# Antibody variants against monomethylamine corrinoid protein 2

A tryptophan on a helix stands out among the threonines, methionines and charged residues of one surface of monomethylamine corrinoid protein 2 (mtmC2) from *Methanosarcina mazei*. That surface is the target of the antibody Fv examined here. All structures and outcomes below are computed predictions, not laboratory measurements.

Target sequence: MTNTEIFNKLTNAIVTQDIAGCAKLTQEALDAGISPLDIITKGLSPGMKIIGDKFEAAEIFLPQIMMSGKAMSSAMEILTPELEKTKVEGEEGTGLAITFVAEGDIHDIGHRLVTTMLGANGFDILDLGVDVLNETVIEEAAKRKGQKIILVGSALMTTSMLGQKDLMDRLREENLRDSVKCMFGGAPVSDKWIDEIGADATAENAAEAAKVALNVMK

Starting antibody: VH: QVQLVQSGAEVKKPGASVKVSCKASGYTFTRYYMNWVRQAPGQGLEWIGIESPSGGSTILDQKFKDRVTITVDKSTSTAYMELSSLRSEDTAVYYCARLPYRFDSPYAFDIWGQGTLVTVSS VL: EIVLTQSPATLSLSPGERATLSCRASQSVDSYKRTYMNWFQQKPGQPPKLLIHDASNRATGVPSRFSGSGSGTDFTLTISSLEPEDFAVYFCLQQSNYPYTFGGGTKVEIK

Predicted complex (target, then binder):
């Protein structure tokens, strides 16, 4: 089986929610000598992009996206130890992504996609979930002062956007603003809003979010 | 019974300030955002701003940014809107309206105060 | 800022007639499977009353003769058979982005 055939099968396993098949193909790709990064970027991530595009177009709904996310997670359980073996002692890693959906907002599908894509692109993940208090985000950042951290918050409602402003104000008050990078997304979030609240970045979708986060953390 | 009870009508001179209160009862005050809306006589509705239930942050329509202060007192379940440097065109009925902020709730102003008429004599 | 244009400004009808009210947004108010368009009824001397939320969902206690439809930029409030108590002013409101904005209103009056 060629590398292209393996990548196409991995992509299809994500799109068809084949959790066990995705894990098996991931192991087969490793056994064939394919790098963990190539497996992610050429096989798995294209599948998540397809499923994300279909979700945006209302061609699929919550159950399919969640099951594709589980397929991605099963592959990452295999790949994460292999990625860790390639780290050089003392070498600066990509960083920690603390992901969350703002208080009062329980839209977790876009959040799960972003979290999965960040993990797929080499970030360590602390997933705080949905309906997250700003105080919780502050506490987790403060515990890890000195680490390379990006806060990744999602909002789908205008009240959740006001929570992003609150978080930025609190980070400044707590003298943590310079300790972290801040990326916020969601349908109502714009570049103008990011500038207004003094955050670092936004992205239009989960795949872009991973790219933007890597760039911000350089 | 869920209700918002506003302070009484006010008559003011140009250049003065007015502070309207909105007391909430019958629900958990901190689970709803408070909004302020006004309506000049015979005119449409105009959104003024929103404040989070924690009382930390506000968003105001740009036209009010320098003249309006919105605050809450969680201990009394009361919201306040203060409008300064009053002009005759500020004559209106001022409403408070609550907004559920959770996704699984109707995202709409479901309960309004009775309104407070502020008259600015020219 | 999202501008909402309501038409007609005035709708003169008799009881029992069908009313169709339009609200057009200057940009889409849809976001991630949710439409942030609400409709309110207002009678003289009273605060607005929520009729329709999320473009098409009747608020609690609103009669079934009221219905909302539309997505994106074009929205309609329909009253299938006008009752005497339905003669009032109707406003649309968008909450897809700040500032929140109301339409100019449609007055439904008795012919």

Antibody residues are marked HC (heavy chain) or LC (light chain), and unmarked residues belong to the target. Numbering runs sequentially along each chain. Every variant is built on and compared with the current lead, initially the starting antibody.

## Tryptophan in place of LC Gln95

With tryptophan at LC position 95, the antibody is predicted to bind more weakly. The original glutamine, in CDR-L3, only grazes target Thr158. A bulky indole may be hard to accommodate here, but the modelled complex is too uncertain to confirm that. Glutamine stays.

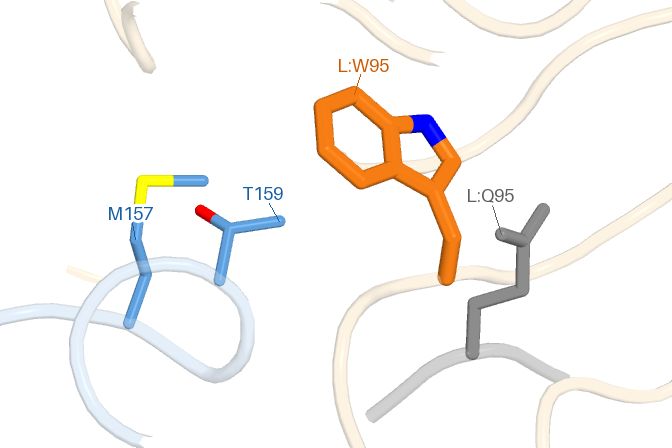
Tryptophan (orange) in place of LC Gln95 (gray), with target Met157 and Thr159 (blue). Only one of the repeated predictions is pictured each time, with dashes for its possible hydrogen bonds; the text follows the consensus of the predictions, so the two can differ.

## Phenylalanine in place of LC Tyr36, glutamine in place of LC Ser96

These two changes leave predicted binding about the same. In CDR-L1, LC Tyr36 hydrogen-bonds to the backbone of Leu156, while LC Ser96 in CDR-L3 brushes Thr158 and Pro188. Phenylalanine lacks the hydroxyl for that bond, but without a reliable pose it is unclear whether the bond is dispensable or its loss is offset. Neither change is kept.

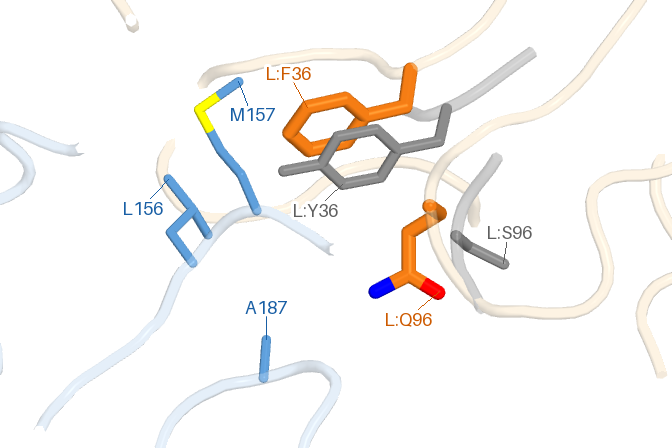
Phenylalanine in place of LC Tyr36 and glutamine in place of LC Ser96, with target Leu156, Met157 and Ala187.

## Tryptophan in place of HC Ile59, histidine in place of LC Gln95

This pair is predicted to impair binding and is dropped. In the current lead, HC Ile59 of CDR-H2 rests against Leu162 and Trp193, a natural setting for a hydrophobic side chain, and LC Gln95 scarcely reaches Thr158. The variant cannot be placed with confidence, and either change could be responsible.

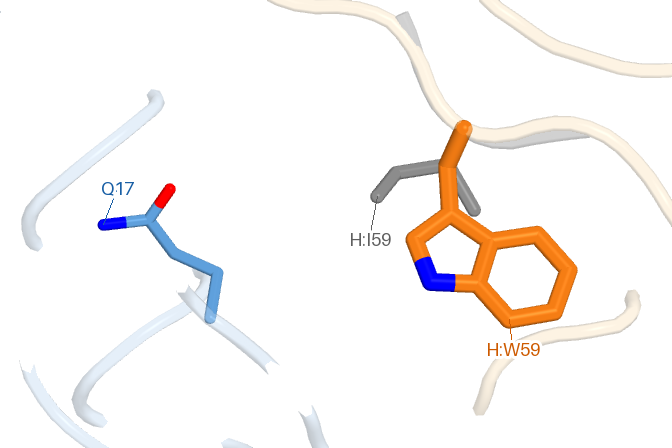
Tryptophan in place of HC Ile59, with target Gln17 and the previous antibody overlaid on the new pose.

## Isoleucine in place of HC Glu51, tyrosine in place of LC Gln95

The variant carrying both changes is predicted to bind more tightly and becomes the current lead. LC Tyr95 lies against Thr159 and hydrogen-bonds through its backbone to Thr158, which glutamine hardly reached. HC position 51, in CDR-H2, only skims Leu162 with either side chain.

Elsewhere, hydrogen bonds appear from the HC Gly55 backbone to Asp166, and from LC Lys33 and LC Tyr36 to the backbones of Phe55 and Thr158, respectively. HC Tyr101 loses its bond to Glu103 and its packing with Gly104 and Thr159. The new tyrosine may fill space beside the threonines while isoleucine steadies its own loop, but their contributions cannot be separated.

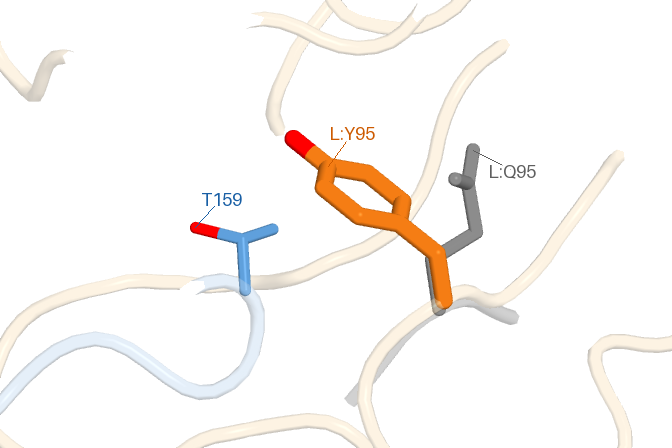
Tyrosine in place of LC Gln95, with target Thr159.

## Tyrosine in place of HC Thr30

Predicted binding is essentially unchanged by tyrosine at HC position 30. Neither side chain makes lasting contact with the target, which probably explains the result. Other contacts shift both ways: HC Tyr101 regains its bond to Glu103, for example, while HC Gly55 loses its bond to Asp166. Threonine remains.

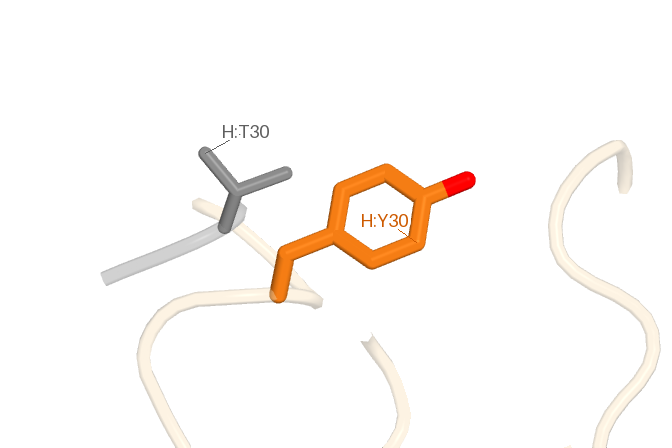
Tyrosine in place of HC Thr30, with no target residue near enough to draw.

## Glutamate in place of HC Ile51, tyrosine in place of HC Arg102

Together, these changes are predicted to impair binding severely, and the current lead stands. HC Arg102 in CDR-H3 sits against Gly104 and forms a salt bridge with Asp131, which a neutral tyrosine cannot reproduce. Losing that charge pair is a plausible cause, though no dependable pose emerges and the return of glutamate may also matter.

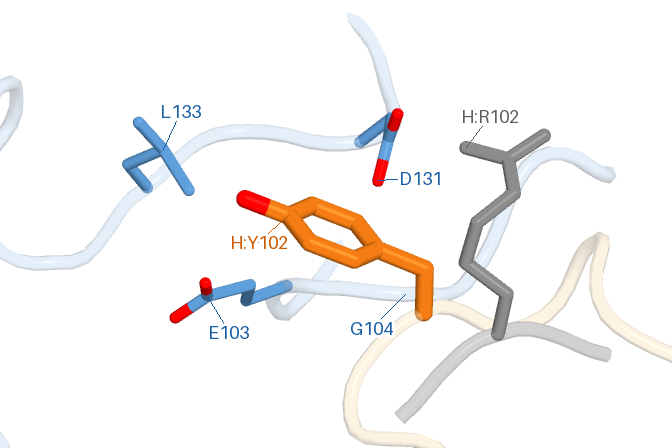
Tyrosine in place of HC Arg102, with target Glu103, Gly104, Asp131 and Leu133.

## Glutamate in place of HC Ile51, lysine in place of LC Tyr95

With these two charged residues, the antibody is predicted to bind far more weakly. Lysine removes the ring that lay against Thr159, and glutamate replaces a hydrophobic residue at the fringe of Leu162. Burying either charge could be costly, although the new arrangement is too uncertain to tell. Both are discarded.

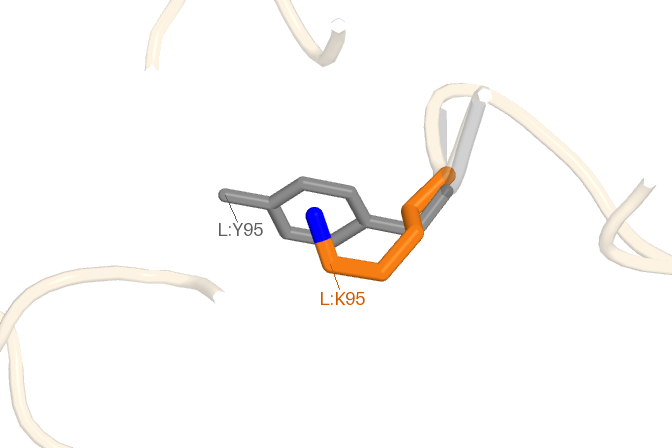
Lysine in place of LC Tyr95, with the previous antibody overlaid on the new pose and no target residue near enough to draw.

## Glutamate in place of HC Ile51, alanine in place of HC Gly55

This CDR-H2 double variant is predicted to bind more weakly and is set aside. The backbone of HC Gly55 bonds to Asp166 in the current lead. The variant adopts a different pose, with alanine against Asp18 and glutamate making no steady contact. All three variants restoring HC Glu51 fare worse, suggesting that isoleucine is preferable, though none tests it alone.

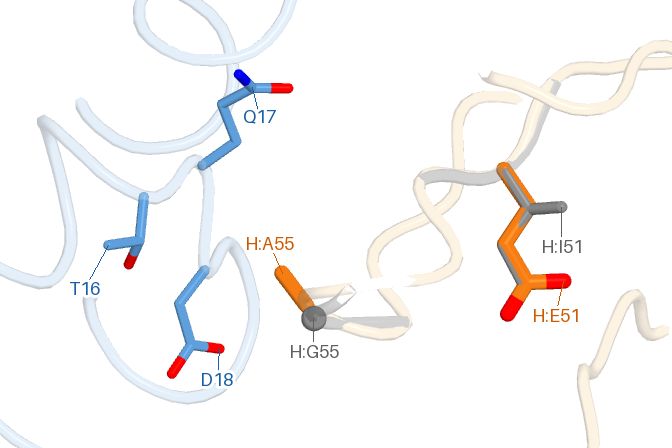
Alanine in place of HC Gly55 and glutamate in place of HC Ile51, with target Thr16, Gln17 and Asp18 and the previous antibody overlaid on the new pose.

## Tyrosine in place of HC Ser52

Tyrosine at HC position 52 is predicted to improve binding and is carried forward. Like serine, it contacts Leu162 and Asp166, but it also reaches Glu103 with a hydrogen bond. The ring seems to carry a hydroxyl across a gap that serine cannot span, apparently outweighing the loss of the HC Gly55 bond to Asp166.

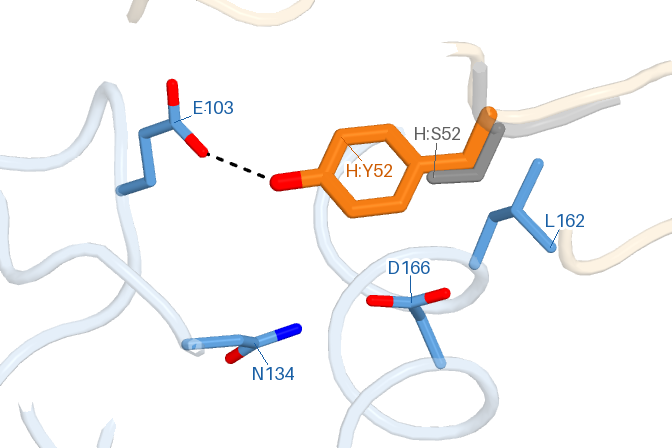
Tyrosine in place of HC Ser52, with target Glu103, Asn134, Leu162 and Asp166.

## Leucine in place of LC Tyr32

Leucine at LC position 32 makes little difference to predicted binding. Both residues nestle against Leu156 and Ala187, so this CDR-L1 position appears to need hydrophobic surface more than a ring or hydroxyl. The current lead keeps tyrosine.

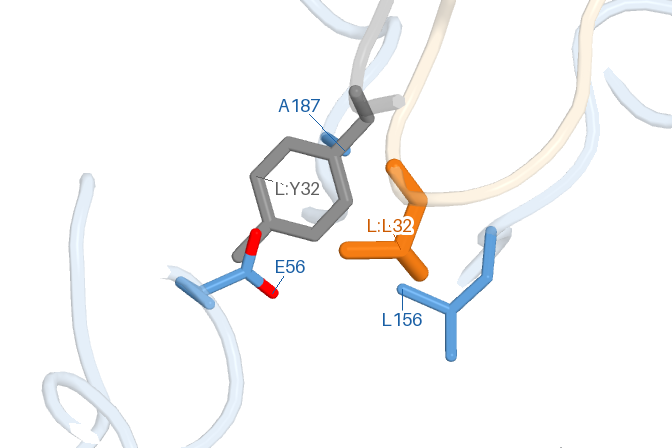
Leucine in place of LC Tyr32, with target Glu56, Leu156 and Ala187.

## Tyrosine in place of HC Ile59

Given tyrosine at HC position 59, the antibody is predicted to bind more tightly and becomes the current lead. Isoleucine touched Leu162, Lys165 and Trp193. Tyrosine retains Trp193 and extends to Glu196, both packing against it and forming a hydrogen bond. A ring with a polar tip plausibly suits this pairing of indole and carboxylate, even though a salt bridge between HC Arg31 and Glu103 disappears.

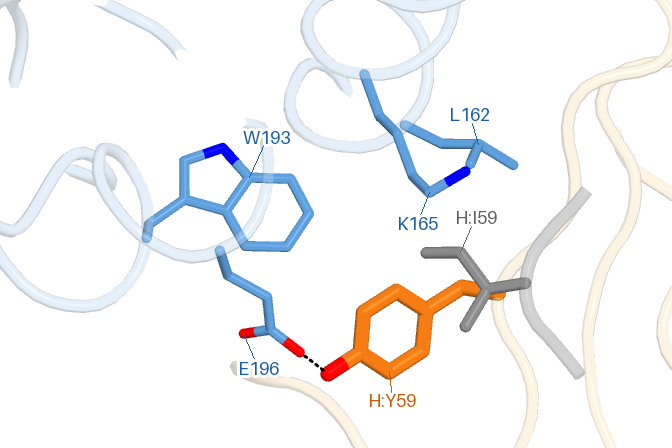
Tyrosine in place of HC Ile59, with target Leu162, Lys165, Trp193 and Glu196.

## Leucine in place of LC Tyr98

Predicted binding holds level with leucine at LC position 98, and the change is not adopted. This CDR-L3 tyrosine meets Met161 and Trp193, whereas leucine keeps only Trp193. HC Tyr59 meanwhile gains contact with Lys165, so the Met161 contact may be either minor or compensated.

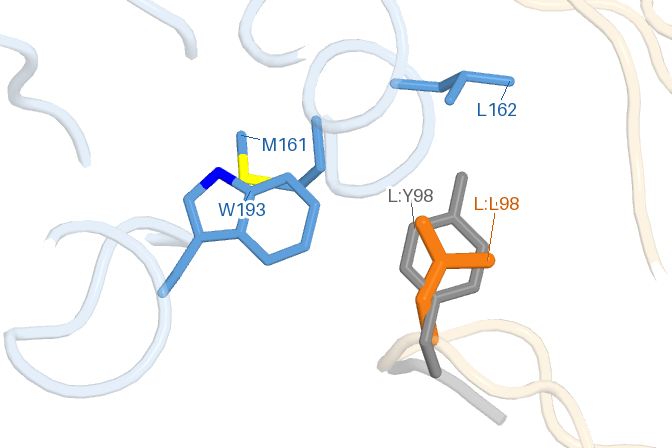
Leucine in place of LC Tyr98, with target Met161, Leu162 and Trp193.

## Leucine in place of HC Phe103

The variant with leucine at HC position 103 is predicted to bind about as well as the current lead. Leucine preserves the backbone-to-backbone bond from CDR-H3 to Gly104 and the packing against Ile106 and Met157, and adds His107. Elsewhere, HC Tyr33 gains a bond to the Gly163 backbone as HC Tyr101 loses its bond to Glu103. Aromaticity seems optional here, but phenylalanine stays.

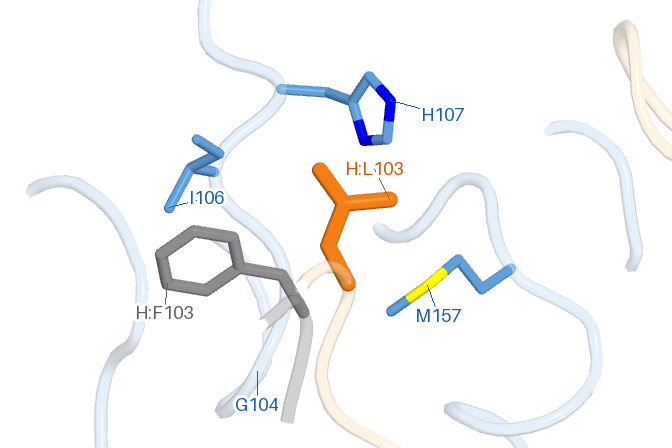
Leucine in place of HC Phe103, with target Gly104, Ile106, His107 and Met157.

## Phenylalanine in place of HC Ile50, glutamate in place of HC Gly55

This combination is predicted to impair binding greatly and is rejected. HC Ile50 leans on Leu162, and HC Gly55 lies just within reach of Asp166 and Arg170. Phenylalanine might crowd the leucine, while glutamate might repel Asp166 or strain the loop. With no trustworthy pose, these remain conjectures.

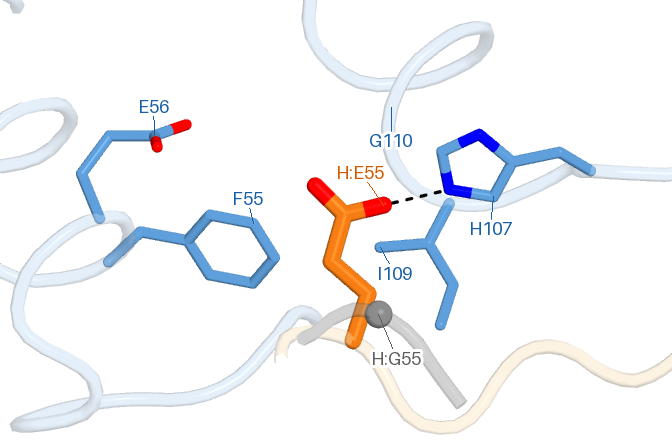
Glutamate in place of HC Gly55, with target Phe55, Glu56, His107, Ile109 and Gly110 and the previous antibody overlaid on the new pose.

## The resulting design and what the target favors

The best design carries HC Ile51, HC Tyr52, HC Tyr59 and LC Tyr95, and is predicted to bind far more tightly than the starting antibody, with a confidently modelled interface.

Final antibody: VH: QVQLVQSGAEVKKPGASVKVSCKASGYTFTRYYMNWVRQAPGQGLEWIGIIYPSGGSTYLDQKFKDRVTITVDKSTSTAYMELSSLRSEDTAVYYCARLPYRFDSPYAFDIWGQGTLVTVSS VL: EIVLTQSPATLSLSPGERATLSCRASQSVDSYKRTYMNWFQQKPGQPPKLLIHDASNRATGVPSRFSGSGSGTDFTLTISSLEPEDFAVYFCLQYSNYPYTFGGGTKVEIK

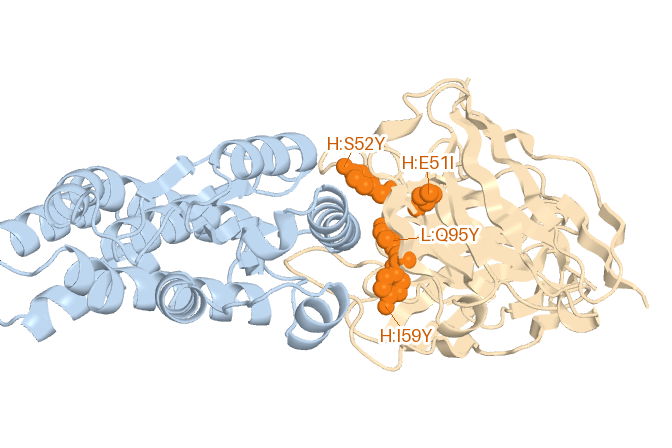
The whole final complex, with the target pale blue, the antibody pale orange and side chains that differ from the start as orange spheres.

The predictions favor tyrosines that combine packing with hydrogen bonding. The clearest cases are HC Tyr52, reaching Glu103, and HC Tyr59, spanning Trp193 and Glu196. LC Tyr95, favored jointly with HC Ile51, joins HC Tyr33 and LC Tyr36 around Thr158 and Thr159.

They also support keeping a positive charge at HC position 102 opposite Asp131. At HC position 103 and LC positions 32 and 98, a hydrophobic side chain appears sufficient, with leucine tolerated at each individually.

The predictions argue against tryptophan at LC position 95. On the less direct evidence of paired changes, they also discourage lysine there, glutamate at HC position 51, and extra bulk at HC positions 50 and 55.